# Mutating a minibinder against a Shewanella acetyltransferase

The target is a GNAT family N-acetyltransferase from Shewanella.

Target sequence: MFIRKAIPSDINEMSALMMCSAKQHITPILDEKAEVLLLNSMSTDKLAQYFDEDHDYYVAIIDDQIVGLIGMKAVSHLLHLFVSDAFQGRGLARRLWKTAKMAALNGAELMAFTVNSAINAQKVYKKLGFVPIDGIRTCNGFSDIPMTLTLSNVDEKAE

Starting binder sequence: MLSPRSRRSFRRFLEAYQELYRRRGGNPSREEVLREAGMSREEADRLADALLRNPDAANLQAMLFFVRRFGDLADSPEFPGFARLRRAAQ

Backbone model:
Amino acid sequence: MFIRKAIPSDINEMSALMMCSAKQHITPILDEKAEVLLLNSMSTDKLAQYFDEDHDYYVAIIDDQIVGLIGMKAVSHLLHLFVSDAFQGRGLARRLWKTAKMAALNGAELMAFTVNSAINAQKVYKKLGFVPIDGIRTCNGFSDIPMTLTLSNVDEKAE
Amino acid sequence: MLSPRSRRSFRRFLEAYQELYRRRGGNPSREEVLREAGMSREEADRLADALLRNPDAANLQAMLFFVRRFGDLADSPEFPGFARLRRAAQ
């Protein structure tokens, strides 16, 4: 298993991974309108748009297959974290996070990371060091919990 | 890129917000966060200006994430910097 930065030729496989995971774990509790909105946000067209913007994606590869991914928006915001069900419980989420975190810190003097956690994903983010800063919020049929990871060891030298 | 002074102010703000939320739950007010952080209104305005004027998008986006969550969202002349951040968060 290795992790690398995603490239545009990965988009179809990334979209498929995200939609498959969402259909198994997220959309069953959503109404039809919210499900359509969520899945549209994971489309190949949306991912292509994100690659042209300030999003950074990393993929975990086993046997030439993408088995997990992480996407960061604007360096500091964790937008997507997905691991294939077949590879759950192997620390892939933590390894994907470590890769994205180190890349973000190498490129910016960042003070905090943020995530809007799905209700059932809160335990994953807590294990990564995120803590909630608000209760459950619902918008357009989606419920989430805003969480942050505040960095205490940032280099304070100005250059 | 934020100056060392602005980075220290931002860290104090972040730590204060998290501590207040941990202790009390719910959204703290702007005044509660500043009091917990030991920040004056002038320091808060300087931090807001530094984040808005310097294009370190990562730190601005992180601050906007918190500003969207303040319990007291009323526009107040006492906190013009936070009002500018609130507008930027929308």

All structures and binding effects described here are inferred by computation, not observed in experiments.

## Round 1: F65D

The predicted outcome for F65D, relative to the starting design, is a wash. In the binder's helix 4, F65 rests against target T114, V115, N116, I133, P146 and T148, whereas aspartate only grazes T114 and I133. New hydrogen bonds from binder Y17 and Q18 to the target backbone may compensate, but the contacts do not clearly explain this tolerance. The starting sequence remains the working design.

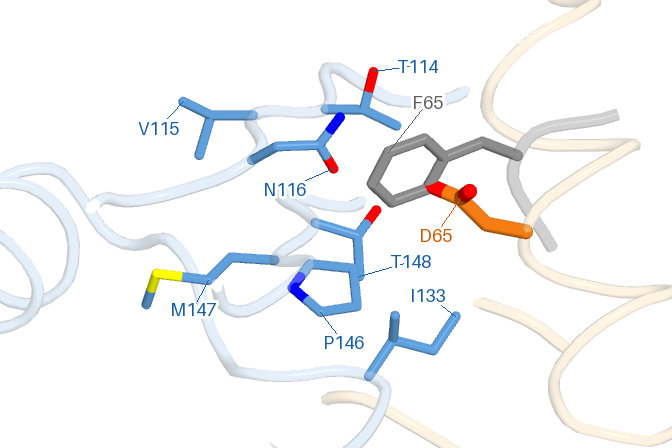
F65D (old side chain gray, new orange) with target T114, V115, N116, I133, P146 and T148 (blue). The close-ups each come from a single predicted structure, whose polar contacts are dashed; the text goes by what most predictions agree on, which may be fewer bonds.

## Round 2: N27R/F65P

With N27R/F65P, predicted binding worsens sharply. Binder N27, in a loop, originally hydrogen-bonds to target D134, but the variant cannot be placed reliably. Proline could disrupt helix 4, although neither mutation is tested alone. Both are discarded.

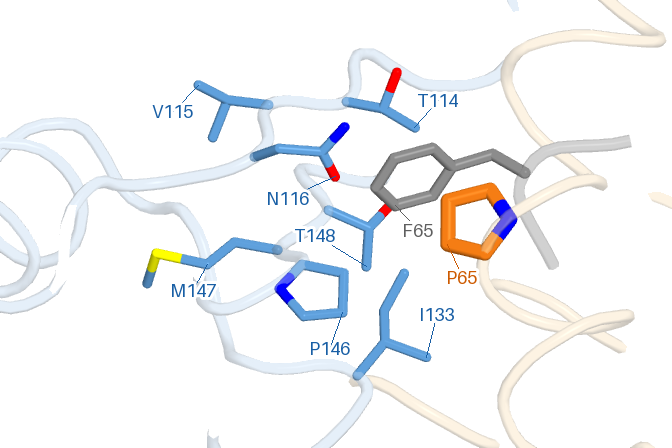
F65P with target T114, V115, N116, I133, P146 and T148.

## Round 3: Y17A

For Y17A, the model expects binding to fall. The tyrosine, in binder helix 1, lies against target I133, and alanine is probably too short to cover that hydrophobic side chain. No dependable pose emerges, and Y17 stays.

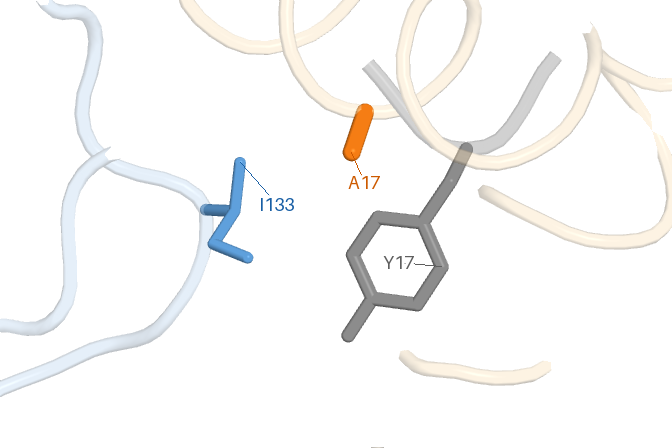
Y17A with target I133.

## Round 4: A58G

Bearing A58G, the binder is predicted to hold the target less strongly. This helix 4 position keeps its backbone hydrogen bond to target S76 but loses contact with V75, and the pose shifts. The missing methyl group and glycine's flexibility may both contribute. A58 is retained.

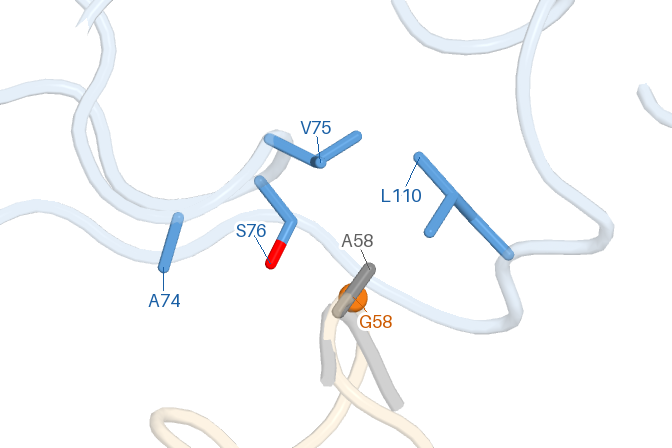
A58G with target A74, V75, S76 and L110.

## Round 5: N27D/F66S

The computed outcome for N27D/F66S is a large loss, with no trustworthy pose. Aspartate brings negative charge toward target D134, while serine removes a helix 4 ring that touches target I133 and T148. Either repulsion or lost packing could be responsible. Neither mutation is kept.

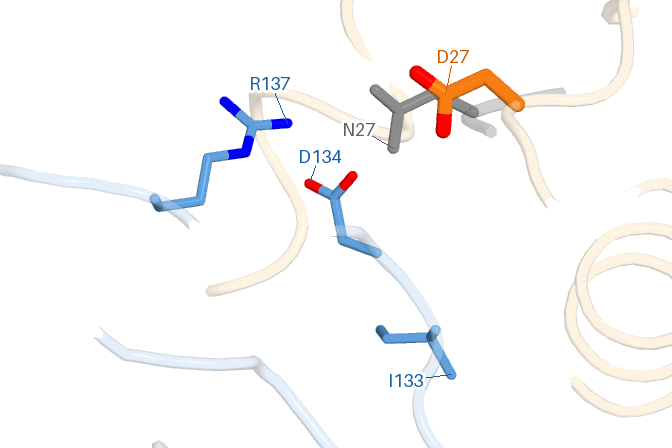
N27D, laid onto the earlier pose, with target I133, D134 and R137.

## Round 6: Q18N/F66R

Under Q18N/F66R, modelled binding deteriorates greatly, and the binder's placement becomes uncertain. Q18, in binder helix 1, hydrogen-bonds to target T148 and T150, which the shorter asparagine may struggle to reach. Arginine at 66 also puts a charge where a ring met target I133. The effects cannot be separated, and both are dropped.

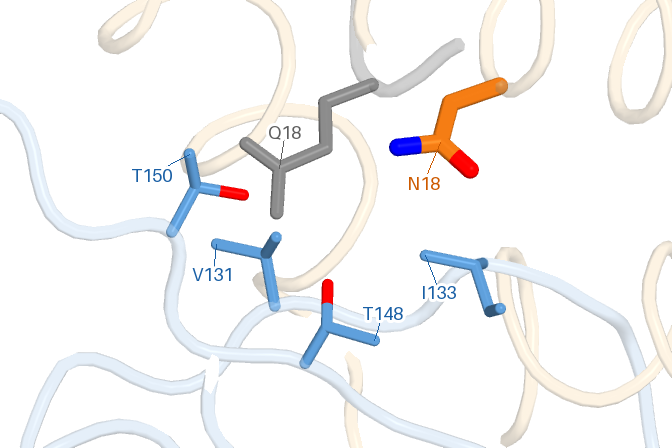
Q18N, laid onto the earlier pose, with target V131, I133, T148 and T150.

## Round 7: L14P

For L14P, the model expects binding to fall steeply. Binder L14 nestles against target M111, A112 and T150. Proline offers less hydrophobic reach and probably distorts helix 1, though no reliable pose is available to show it. Leucine stays.

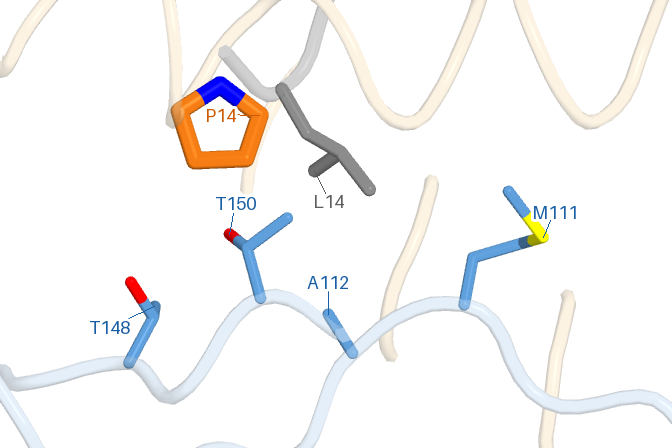
L14P, laid onto the earlier pose, with target M111, A112, T148 and T150.

## Round 8: P55R/A57R

Carrying P55R/A57R, the binder is predicted to bind more strongly. Neither original residue touches the target consistently, nor does the new R55 in its loop. R57, in helix 4, forms a salt bridge with target D54. Elsewhere, binder Y17 gains a hydrogen bond to the backbone of target I133, while binder L14 loses touch with target A112. Charge pairing is a plausible explanation, but neither arginine is tested alone. Both enter the working design.

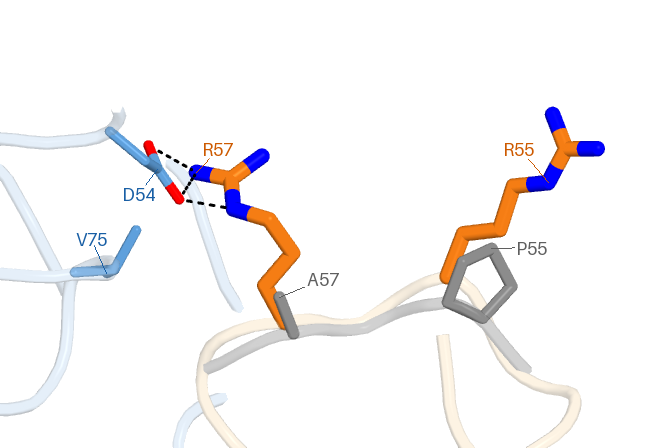
P55R/A57R with target D54 and V75.

## Round 9: N27K

Against the updated working design, the predicted outcome for N27K is a gain. Lysine lies along target D134 and replaces asparagine's hydrogen bond with a salt bridge. Complementary charge likely outweighs the hydrogen bond that binder Y21 loses to the backbone of target G135. This also suggests that proline was the greater problem in round 2, although arginine need not behave like lysine. N27K is carried forward.

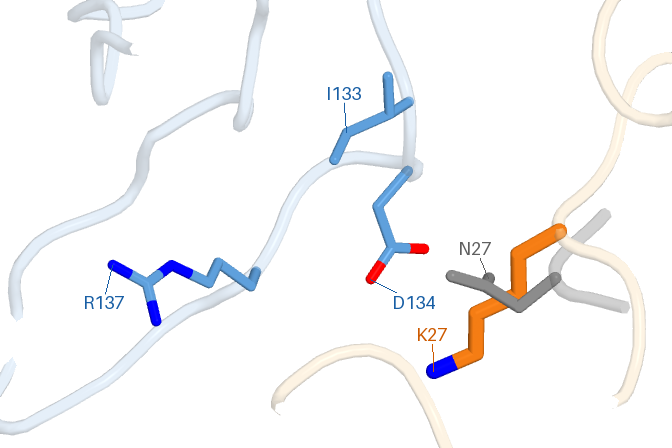
N27K with target I133, D134 and R137.

## Round 10: Y17H

With Y17H, computed binding worsens markedly. Histidine still touches target I133 but lacks tyrosine's hydrogen bond to that residue's backbone. Binder Q18 also loses its bond to target T148, and binder R69 its salt bridge with target D134. Taken with Y17A, this suggests that the site favors tyrosine's long ring and hydroxyl. Y17 remains.

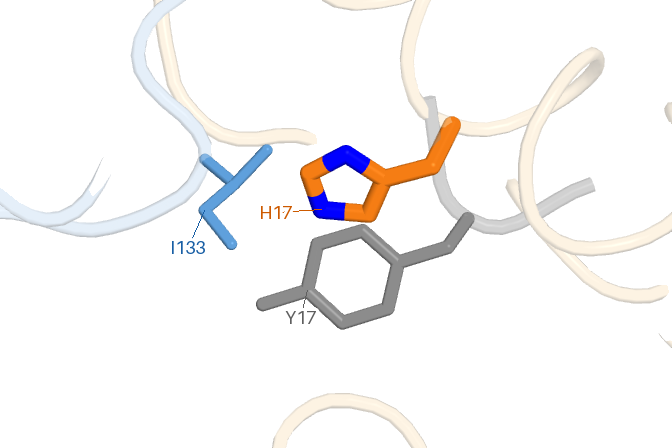
Y17H with target I133.

## Round 11: E15N/F65I

For E15N/F65I, the model expects a severe drop in binding and finds no convincing pose. Binder E15, in helix 1, has no lasting target contact, whereas F65 covers a broad patch that now includes target H77. Branched isoleucine may suit the helix or the patch poorly. Since aspartate was tolerated in an earlier background, ring loss alone is a doubtful explanation, and E15N may contribute. Both are discarded.

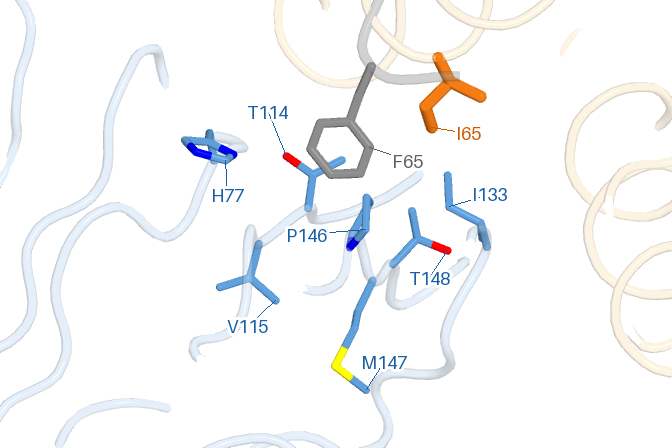
F65I, laid onto the earlier pose, with target H77, T114, V115, I133, P146 and T148.

## Round 12: F10M/Y17H

Bearing F10M/Y17H, the binder is predicted to bind far less strongly. Methionine preserves the contact of this helix 1 position with target M111. In a shifted pose, histidine bonds to the backbone of target P132 instead of I133, and binder Q18 trades its bonds to target T148 and T150 for one to the T150 backbone. Y17H alone already gives a large predicted loss, so the effect of F10M is unclear. Neither is adopted.

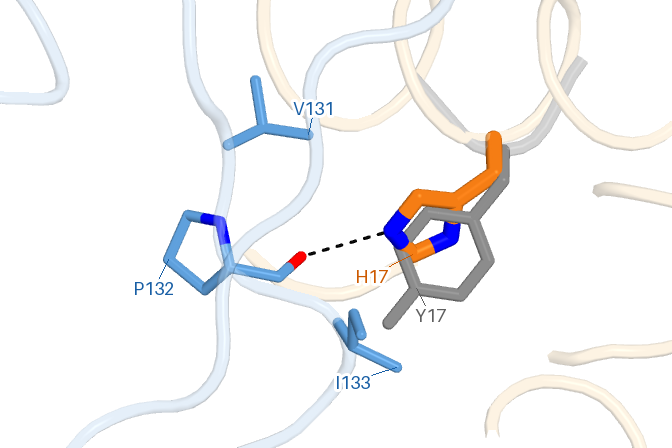
Y17H, with the old binder laid onto the new pose, beside target V131, P132 and I133.

## Round 13: N59E/Q61N

The modelled outcome for N59E/Q61N, both in helix 4, is a loss. Binder N59 hydrogen-bonds to the backbone of target E109 and M111, which glutamate merely brushes. Unlike an amide, its charged side chain cannot donate a hydrogen bond. Binder Q61 lies against target A74 and H77, while the shorter asparagine scarcely reaches A74. Either change could matter, and both are dropped.

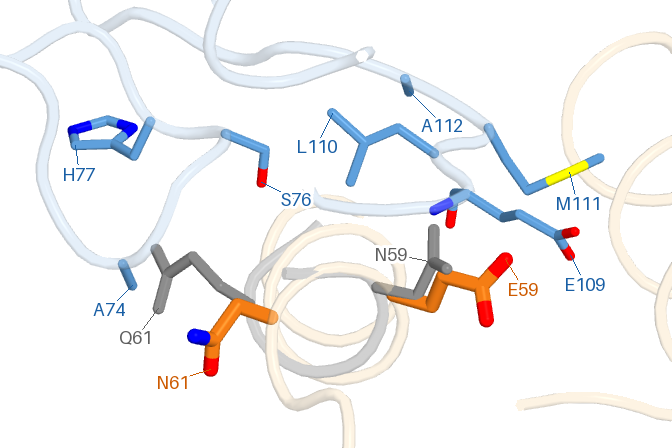
N59E/Q61N with target A74, S76, H77, E109, L110 and M111.

## Round 14: Y17H/D72L

Under Y17H/D72L, predicted binding worsens greatly. Binder position 72, in a loop, makes no sustained target contact with either side chain. Histidine again lacks the bond to the target I133 backbone, and binder R69 exchanges its salt bridge with target D134 for a hydrogen bond to N116. Y17H could account for the result by itself. The working design is unchanged.

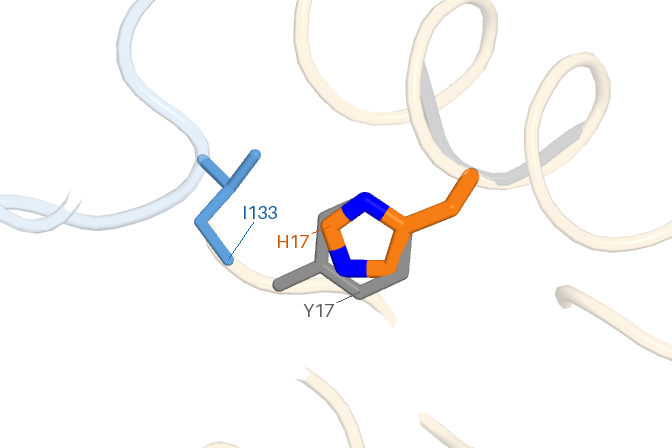
Y17H with target I133.

## Round 15: R7K/A62R

For R7K/A62R, the model expects binding to fall sharply. Lysine, in helix 1, preserves the salt bridge with target E109. In helix 4, A62 touches only target A112, whereas arginine extends to H77 and F113 and hydrogen-bonds to S76 and T114. However, binder A58 loses its backbone bond to target S76, and binder Q61 leaves target A74. The bulky arginine may displace its neighbors, though R7K could share responsibility. Neither is kept.

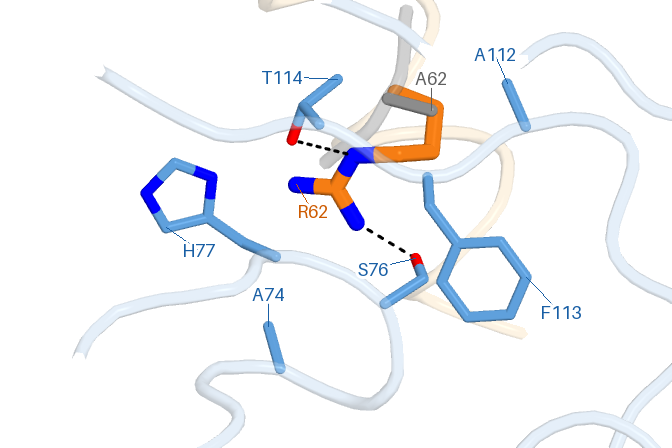
A62R with target A74, S76, H77, A112, F113 and T114.

## Round 16: R11H/K27E

Carrying R11H/K27E, the binder is predicted to bind less strongly. Histidine, in helix 1, keeps arginine's hydrogen bonds to target N153 and the L151 backbone but forfeits the salt bridge with E156. Glutamate at 27 turns attraction to target D134 into a meeting of like charges. Both changes plausibly weaken the electrostatic fit, and both are discarded.

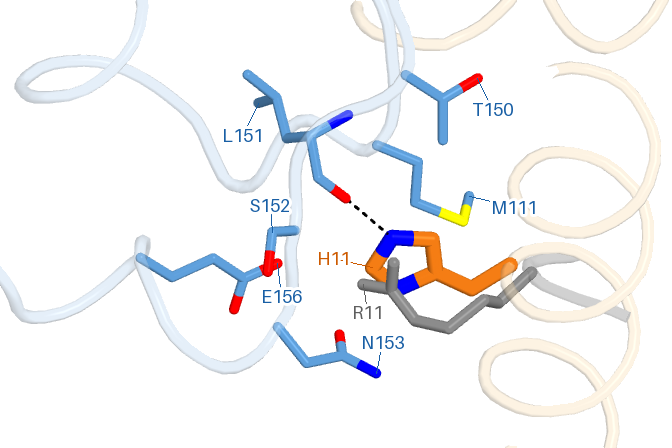
R11H with target M111, L151, S152, N153 and E156.

## Round 17: L14Q

The predicted outcome for L14Q is a large loss. Glutamine still touches target M111 and T150 and even adds a hydrogen bond to the M111 backbone. That bond probably fails to repay the cost of taking a polar amide out of water. With L14P, this points to a need for a hydrophobic, helix-compatible residue. L14 stays.

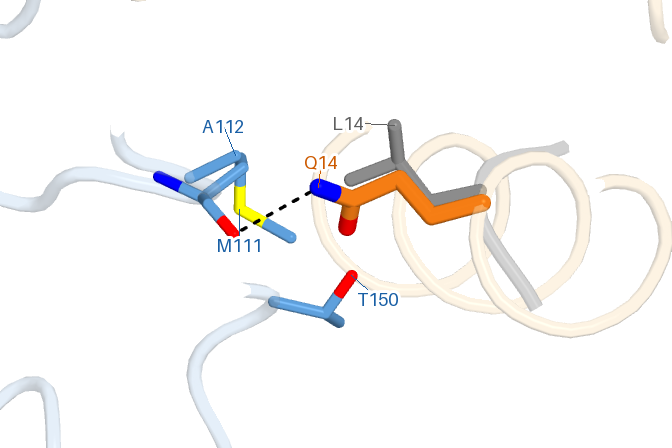
L14Q with target M111, A112 and T150.

## The resulting design

The best design is that of round 9, carrying N27K/P55R/A57R. It is predicted to bind far better than the starting design, with a confidently modelled interface. The salt bridge from binder R57 to target D54 is not among its final contacts, so the role of that pairing remains uncertain.

Final binder sequence: MLSPRSRRSFRRFLEAYQELYRRRGGKPSREEVLREAGMSREEADRLADALLRNRDRANLQAMLFFVRRFGDLADSPEFPGFARLRRAAQ

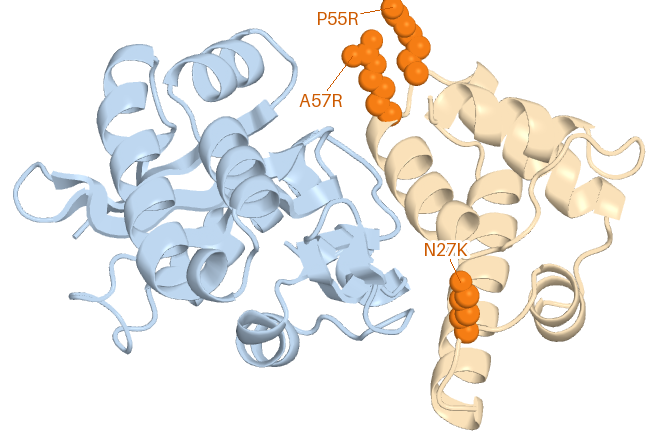
The whole final complex, with the target pale blue, the binder pale orange and side chains that differ from the start as orange spheres.

## What the target wants

The predictions favor an interface carried by binder helices 1 and 4. Single mutations support leucine at 14 against target M111 and T150, tyrosine at 17 against I133, alanine at 58 beside V75, and lysine at 27 opposite D134.

Paired mutations give more tentative support to binder amides at 18, 59 and 61, a small residue at 62, a hydrophobic ring at 66, and arginines at 11, 55 and 57. Binder F65 covers a broad surface, yet aspartate is tolerated there in the starting design.

The predictions disfavor proline in the contacting helices, glycine at 58, glutamine at 14, and alanine or histidine at 17. Less certainly, they discourage bulk at 62 and negative charge facing target D134. Extra contacts alone do not ensure better predicted binding.